# Side-chain replacements in a minibinder against a DUF1963 protein

This site on a DUF1963 domain-containing protein from Bacteroidota mixes acidic side chains with aromatic rings and exposed loop backbone. A binder has to cover the nonpolar parts while compensating the polar groups for the water they lose.

Target sequence: MNWNIFGDKNLNEKVKKQLKKLNWEVDFNVVLRLLKPTISIKTKIAKEKIKIGKSKFGGLPDLPKETEWPNLNGFPFAFIGQINLEEIKFDIENKLPKKGILYFFFSTNQTDYQFEPFNKIHKVLYFNENFDNLKTQDYPINYNDLAKFKECIIKFSEHYSLPSYQNYQIVENGFSDEDENLLFEANELICEITGANQDVGHQILGNANAVQGDVSYWWANQNYNLENEIDEKKKTEIQKNEKEIILLLQIDVLDENPEFSKFGASGGIYFGIKKQDLENGNFENTKFVIQNS

Starting minibinder: SEAKRRKLLAEQKLIADMLERFAAELPPSKTKDLARENGAKIRALIAEVERSGKLSVARANSKEARGLFRDVWRSFRS

Modelled complex:
């Protein structure tokens, strides 16, 4: 069934109109350039088992037969969810593959966070072949019981986002301290218009809502837990690479429906991907940031 | 509300933690000194929020903490 993009155009114009009413000190065209179409995700506890291959957060992944549950050094990663891309009937930036399933995993092993670069302690899988080969997995024997998240139906909605005040784009584009405060008011207005109601929120694409430093910086510096010093060469490399990486998936750890916080964290989880890799459908080199207490 | 006050407080703590770690990773520099100094200032703001228990203090100090973080980020990126 073809979906009508009429609502999409009206939503975009309504968002822009309401944002223009704020007293920006920066040129409003700058705000508009930073405004990104975003896919908001809302969760609802599943009352019935979700069909194999459908989108969900929590529960068990429907992986291709013979696929090993992602792990590092024999310790299984926690499953966050799977996204069947055909269920997303709108793709405003035309960046996502139209078909296939993305699977998202991350480490809950504290040793990994002490001794491994962050790009090695998460996994994104992409599968776009014969769906008859999918099988709902069982938890591996040594799986972290606190990461057995509750199975949830997820729904995708059109949304828009501006960068966090912590993002390098806010600094580079001359946002004043007052403009920074307006970013918070702007986010609330956008949520009121689109129906999204999360402070961090779950989302695909758009701008990350960082709570503990610029997510773009940490995506570009996946060894920060292992290195002691950032010299000028490393700084230049990071600042170049951060501009190449965009948000793939943001998770609100405090969502009570899947109970994501029960493994002992709060805040957000942010999967990043290079623009070129996303364009090529290559999910092998994604980036990982977790911001929590 | 109390929930909003606690959320603002938690975010300030996350920023302070981050600035302290960031400072440790930087070579001797103005940015390193500023990150250390501003992390300490945010810790003082956190203590004030905790003593008061008031949402109004949490909001005001959150605004100040954001400026302190941004001063470090501007210094780092210059």
């Amino acid at each position: 069934m073809n979906w009508n993009i009429f609502g999409d155009k009206n939503l975009n114009e309504k968002v822009k109109k309401q944002l223009k009413k704020l007293n920006w000190e920066v040129d409003f065209n700058v705000v508009l350039r930073l405004l990104k179409p975003t896919i908001s995700i809302k969760t609802k506890i599943a009352k019935e088992k979700i069909k194999i291959g459908k989108s969900k957060f929590g529960g068990l992944p429907d992986l291709p037969k013979e696929t090993e549950w992602p792990n590092l050094n024999g310790f299984p990663f926690a499953f966050i969810g799977q996204i069947n891309l055909e269920e997303i009937k709108f793709d405003i930036e035309n960046k996502l593959p139209k078909k296939g399933i993305l699977y998202f995993f991350f480490s809950t092993n504290q040793t990994d966070y002490q001794f491994e670069p962050f790009n090695k302690i998460h996994k994104v899988l992409y599968f776009n072949e014969n769906f008859d080969n999918l099988k709902t997995q069982d938890y591996p024997i040594n799986y972290n019981d606190l990461a057995k998240f509750k199975e949830c139906i997820i729904k995708f909605s059109e949304h828009y986002s501006l960068p966090s005040y912590q993002n390098y784009q806010i600094v580079e584009n001359g946002f004043s301290d007052e403009d920074e405060n307006l970013l918070f008011e702007a986010n609330e207005l956008i949520c009121e218009i689109t129906g999204a109601n999360q402070d961090v929120g779950h989302q695909i694409l758009g701008n990350a809502n960082a709570v503990q430093g610029d997510v773009s910086y940490w995506w570009a510096n996946q060894n920060y837990n292992l290195e002691n010093e950032i010299d000028e060469k490393k700084k230049t490399e990071i600042q170049k690479n951060e501009k190449e990486i965009i948000l793939l998936l943001q998770i609100d750890v405090l969502d009570e429906n899947p109970e994501f916080s029960k493994f002992g964290a709060s805040g957000g989880i942010y999967f990043g991907i290079k623009k070129q890799d996303l364009e090529n459908g290559n999910f092998e080199n994604t980036k990982f940031v977790i911001q929590n207490s | 509300s109390e929930a909003k006050r606690r959320k603002l407080l938690a975010e300030q703590k996350l920023i302070a933690d981050m600035l302290e770690r960031f400072a440790a990773e930087l070579p001797p520099s103005k940015t390193k000194d500023l990150a250390r100094e501003n992390g300490a200032k945010i810790r003082a703001l956190i203590a004030e929020v905790e003593r008061s228990g008031k949402l109004s203090v949490a909001r005001a100090n959150s605004k100040e903490a954001r400026g302190l973080f941004r001063d470090v980020w501007r210094s780092f990126r210059s």

All structures and binding effects here, however plausible, are computed and not measured. Each round alters the template, meaning the best design so far. Residues 1 to 78 below are the binder's, and all higher numbers are the target's.

## Round 1: lysine 7 to arginine, methionine 18 to phenylalanine, proline 27 to tyrosine

Together these replacements give a predicted gain and become the template. Arg7 turns a contact with Asp199 into a salt bridge. Phe18 keeps methionine's neighbours, Gln212, Gly213 and Trp218, and adds the ring of Tyr217. Tyr27 lies along Glu229 to Asp231, a stretch proline only grazes. Any of the three could be responsible.

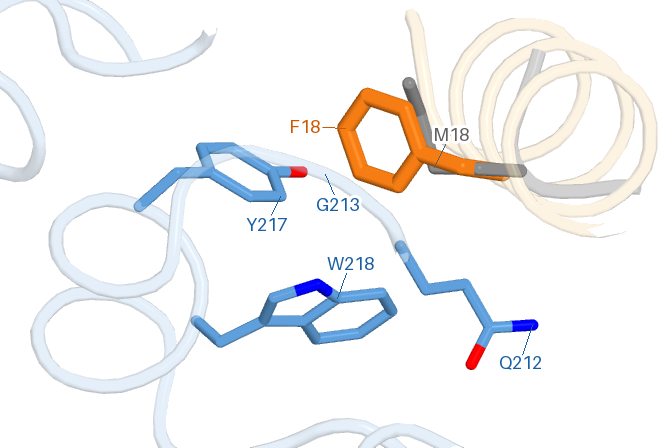
Methionine 18 to phenylalanine, with the old side chain gray, the new one orange, and target Gln212, Gly213, Tyr217 and Trp218 blue. In every panel, a dashed line is a polar contact in that particular model; the description keeps to bonds found in a majority of the models.

## Round 2: leucine 14 to histidine, isoleucine 15 to asparagine, arginine 70 to tyrosine, tryptophan 73 to tyrosine

The result is a large predicted loss. Tyr70 forfeits salt bridges to Asp177 and Glu180, while Tyr73 loses Tyr217 and tryptophan's hydrogen bond to the Gln166 backbone. New hydrogen bonds from His14 to Asn292 and Asn15 to Tyr165 apparently cannot compensate.

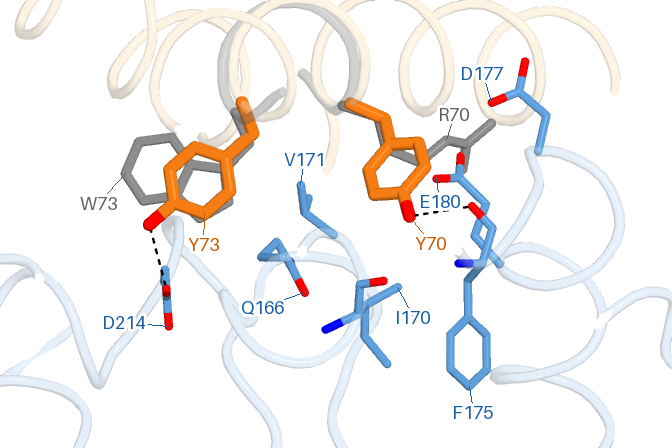
Tryptophan 73 and arginine 70 to tyrosine, with target Gln166, Asp177, Glu180 and Asp214.

## Round 3: arginine 7 to leucine, isoleucine 15 to arginine, glutamate 25 to glutamine, arginine 74 to glycine

This set brings a large predicted loss, with no reliable placement of the binder to interpret. Leucine cannot keep the Asp199 salt bridge, and glycine may loosen helix 3, but either explanation is conjecture.

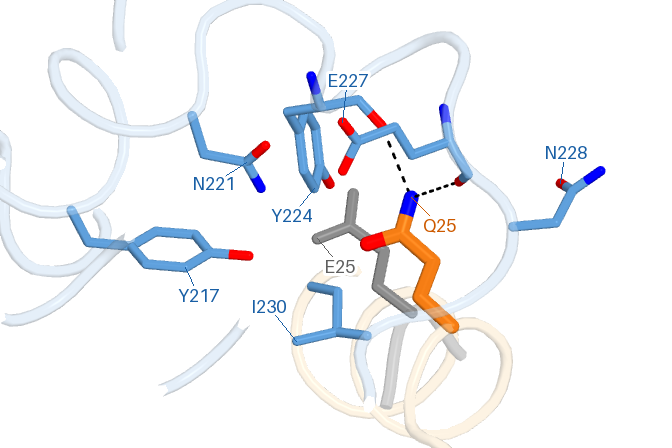
Glutamate 25 to glutamine, with target Tyr217, Tyr224 and Ile230.

## Round 4: isoleucine 15 to methionine

A predicted gain follows, and Met15 is carried forward. Isoleucine skims Tyr165 and Gln166, and methionine likewise only skims Tyr165 and Val211. The binder shifts, however, pairing Lys4 with Glu188 and Arg7 with Asp252 as Phe18 leaves Tyr217. The flexible, unbranched side chain may act indirectly, by letting helix 1 settle differently.

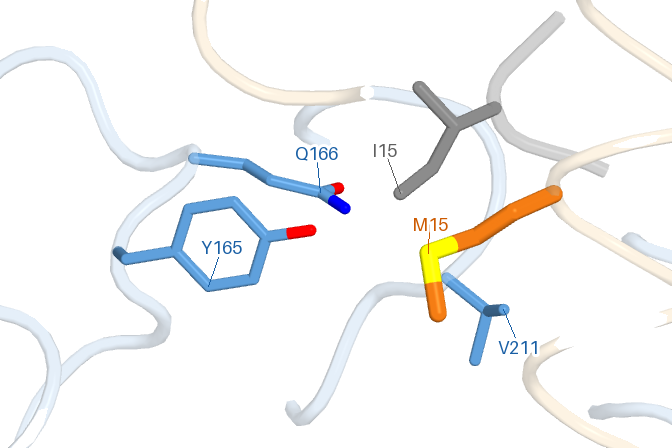
Isoleucine 15 to methionine, with target Tyr165, Gln166 and Val211.

## Round 5: tyrosine 27 to glutamine

The predicted loss is large. Tyr27 now rests against Tyr224 in the template, whereas glutamine lies by Glu229 and Asp231. The binder moves and Arg7 loses Asp252, suggesting that this loop influences distant contacts.

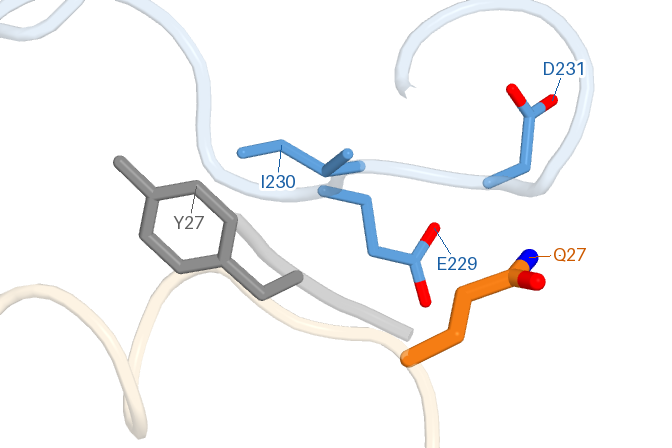
Tyrosine 27 to glutamine near target Glu229, Ile230 and Asp231, with the old binder overlaid on the new pose.

## Round 6: phenylalanine 18 to methionine

Restoring methionine causes a large predicted loss. Both side chains touch Gln212 and Trp218, so the local contacts explain little. A flat ring may fit against Trp218 better, and elsewhere Lys4 loses its bridge to Glu188.

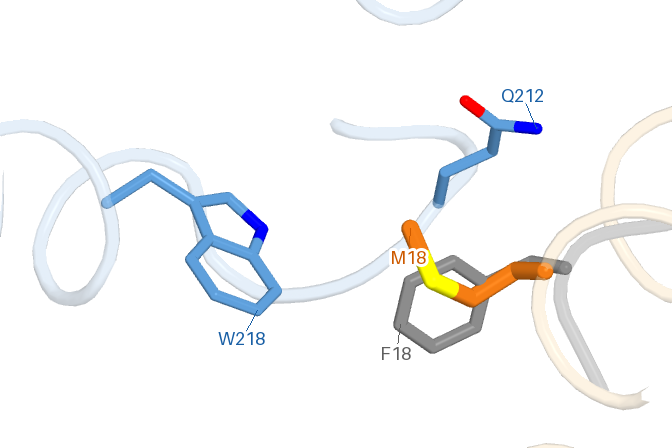
Phenylalanine 18 to methionine, with target Gln212 and Trp218.

## Round 7: glutamate 11 to leucine, arginine 70 to leucine, tryptophan 73 to tyrosine

These three produce a large predicted loss. Leu11 retains Val211, but Leu70 has no charge to offer Asp177 and Glu180. The smaller ring of Tyr73 gives up Tyr217, Trp218 and the Gln166 hydrogen bond. As in round 2, the effects of positions 70 and 73 cannot be separated.

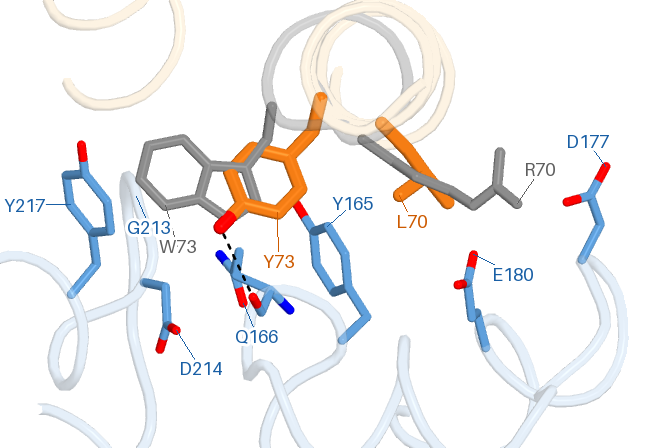
Tryptophan 73 to tyrosine and arginine 70 to leucine, with target Gln166, Asp177, Glu180 and Tyr217.

## Round 8: leucine 14 to asparagine, tyrosine 27 to tryptophan, tryptophan 73 to glutamine

Here too there is a large predicted loss. In a shifted pose, Asn14 loses Ser266, Asn292 and Ser293, and Trp27 leaves Tyr224. Gln73 preserves the Gln166 hydrogen bond but not the aromatic contacts, hinting that the indole's broad surface matters too.

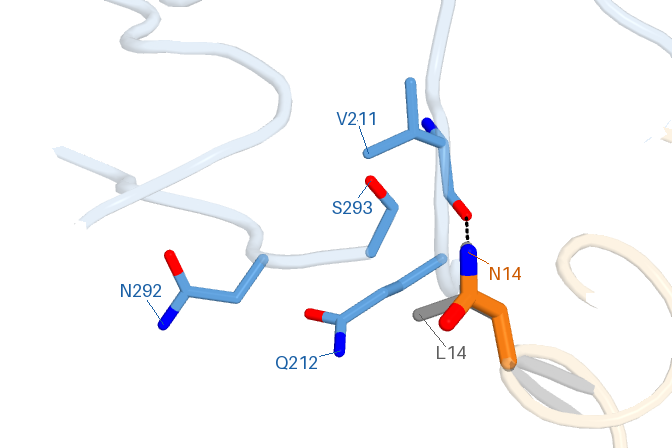
Leucine 14 to asparagine near target Val211, Gln212, Asn292 and Ser293, with the old binder overlaid on the new pose.

## Round 9: arginine 7 to lysine, phenylalanine 18 to methionine, lysine 63 to arginine, phenylalanine 76 to tyrosine

The combination shows a large predicted loss. The binder moves, Lys7 misses Asp252 and Arg63 scarcely reaches Asn181, although Tyr76 adds Lys235 and Gln239. Met18 is a reasonable suspect, being costly alone in round 6.

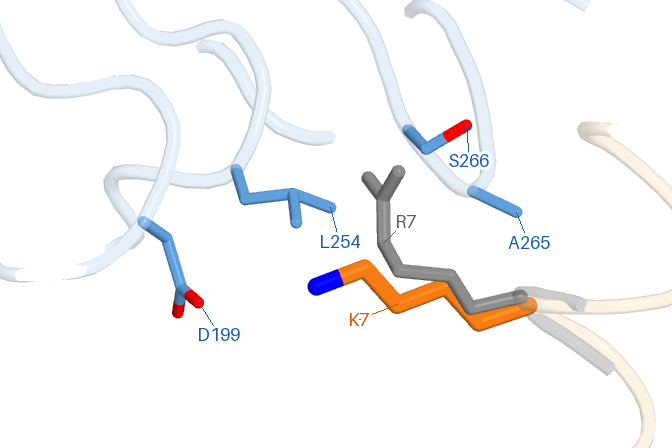
Arginine 7 to lysine near target Asp199, Leu254 and Ser266, with the old binder overlaid on the new pose.

## Round 10: lysine 4 to arginine

Charge is conserved, yet the predicted loss is large. Lysine bridges to Glu188 and hydrogen-bonds to Gln198, while arginine finds no lasting partner. The pose changes and Arg7 loses Asp252, so the bulkier guanidinium may fit poorly in this template.

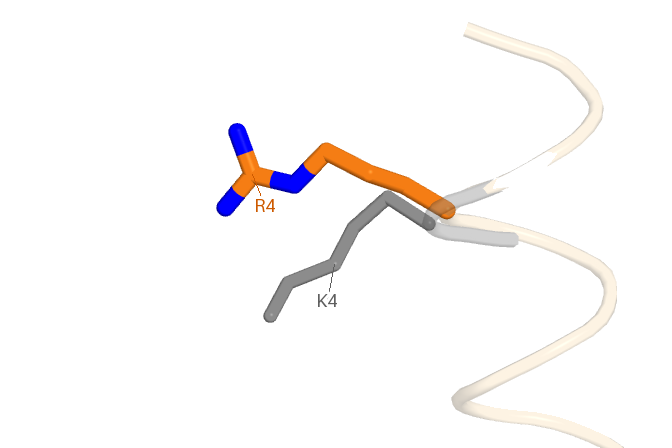
Lysine 4 to arginine, with the old binder overlaid on the new pose and no target residue near enough to draw.

## Round 11: arginine 7 to lysine, leucine 14 to valine, lysine 63 to glutamate, arginine 77 to tyrosine

A large predicted loss results. As the binder shifts, the shorter Val14 retains only Gln212, Lys7 loses Asp252 and Glu63 releases Asn181. Tyr77 gains neighbours but trades the Glu242 salt bridge for hydrogen bonds. The cost may well be shared.

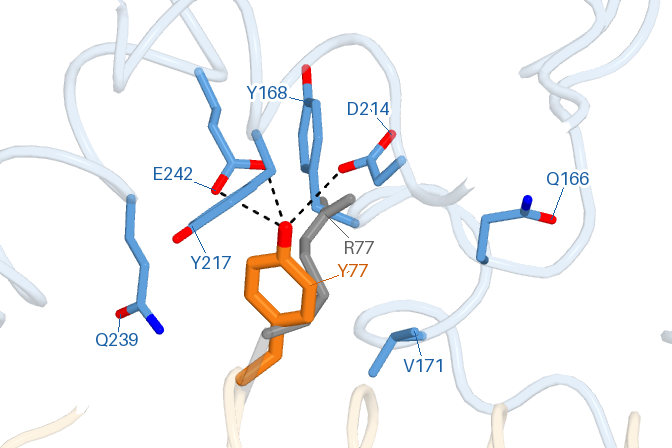
Arginine 77 to tyrosine near target Tyr168, Asp214 and Glu242, with the old binder overlaid on the new pose.

## Round 12: tyrosine 27 to proline

Returning to proline gives a large predicted loss. It touches Glu229 instead of Tyr224, and Leu8 parts from Phe184. Lost aromatic contact or altered loop geometry could be the cause.

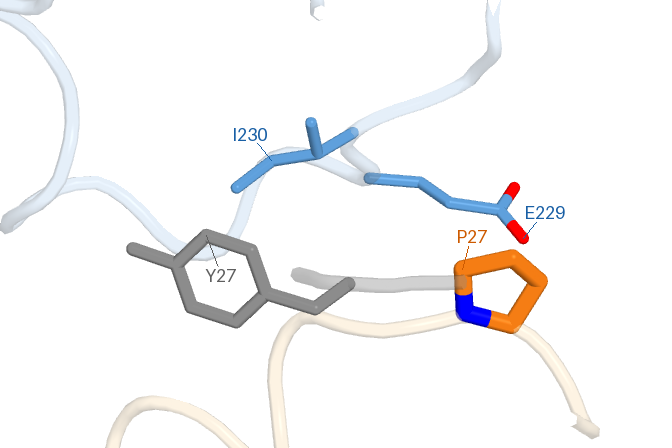
Tyrosine 27 to proline near target Glu229 and Ile230, with the old binder overlaid on the new pose.

## Round 13: methionine 15 to glutamate, phenylalanine 22 to tyrosine, arginine 66 to valine, phenylalanine 69 to aspartate

This variant suffers a large predicted loss. Positions 15 and 22 remain marginal, but Val66 loses Phe184, and Asp69 abandons Gln166, Gln212 and Gly213 for Tyr165. Less coverage and more negative charge probably both suit this acidic site poorly.

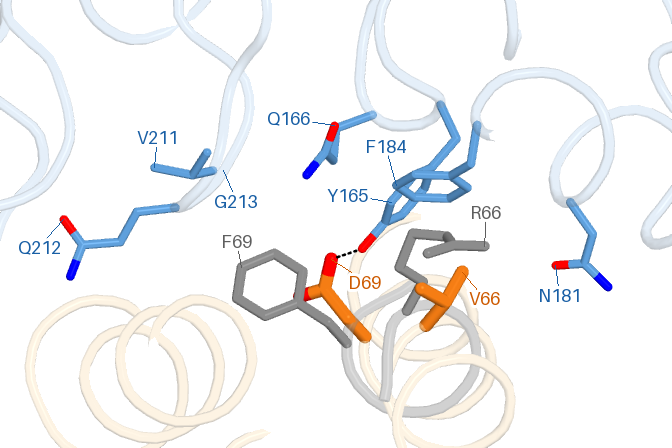
Phenylalanine 69 to aspartate and arginine 66 to valine, with target Tyr165, Gln166, Phe184 and Gln212.

## Round 14: lysine 4 to arginine, arginine 7 to lysine, phenylalanine 22 to methionine, tyrosine 27 to arginine

The four yield a predicted gain and are kept. Arg4 bridges to Asp199 as well as Glu188, and Lys7 holds Asp252. Unlike the disengaged Phe22, Met22 meets Leu226, joined by Arg21, Glu25 and Leu26. Arg27 only brushes Glu227 and Asn228, but Phe18 and Arg21 cover Tyr224, perhaps making Tyr27 dispensable. Since Arg4 alone is unfavorable, its effect evidently depends on the accompanying replacements.

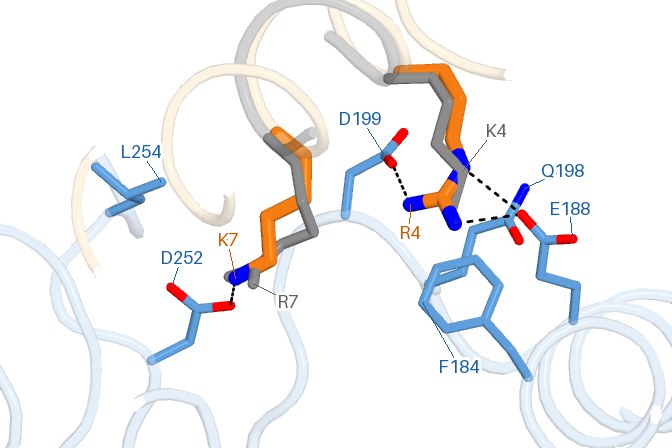
Lysine 4 to arginine and arginine 7 to lysine, with target Glu188, Gln198, Asp199 and Asp252.

## The replacements taken together

The best design is that of round 14, a large predicted gain over the start. It differs by Arg4, Met15, Phe18, Met22 and Arg27, and its interface is modelled with confidence.

Final sequence: SEARRRKLLAEQKLMADFLERMAAELRPSKTKDLARENGAKIRALIAEVERSGKLSVARANSKEARGLFRDVWRSFRS

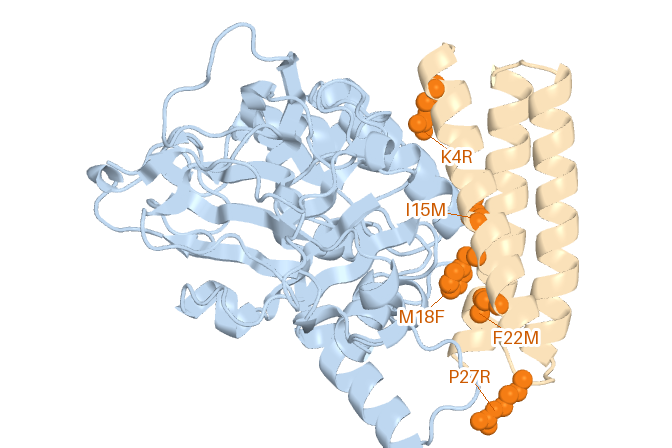
The final complex, with the target pale blue, the binder pale orange and side chains that differ from the start as orange spheres.

On helix 1, the predictions favor basic residues at 4 and 7 facing Glu188, Asp199 and Asp252, leucine at 14 against Val211 and Gln212, and phenylalanine at 18 beside Trp218. Methionine suits the peripheral position 15 and, in the final combination, position 22 beside Leu226.

On helix 3, where the evidence comes only from grouped replacements, they favor Phe69 and Trp73 over Gln166 and Gly213, a long Arg66 reaching Phe184, and Arg70 and Arg77 opposite Glu180 and Glu242.

They disfavor smaller or more polar residues at 14, 18, 69 and 73, and removing positive charge opposite the target's acids. Changes at 4 and 27 fare poorly alone, so even a swap of lysine for arginine is best judged together with the rest of the interface.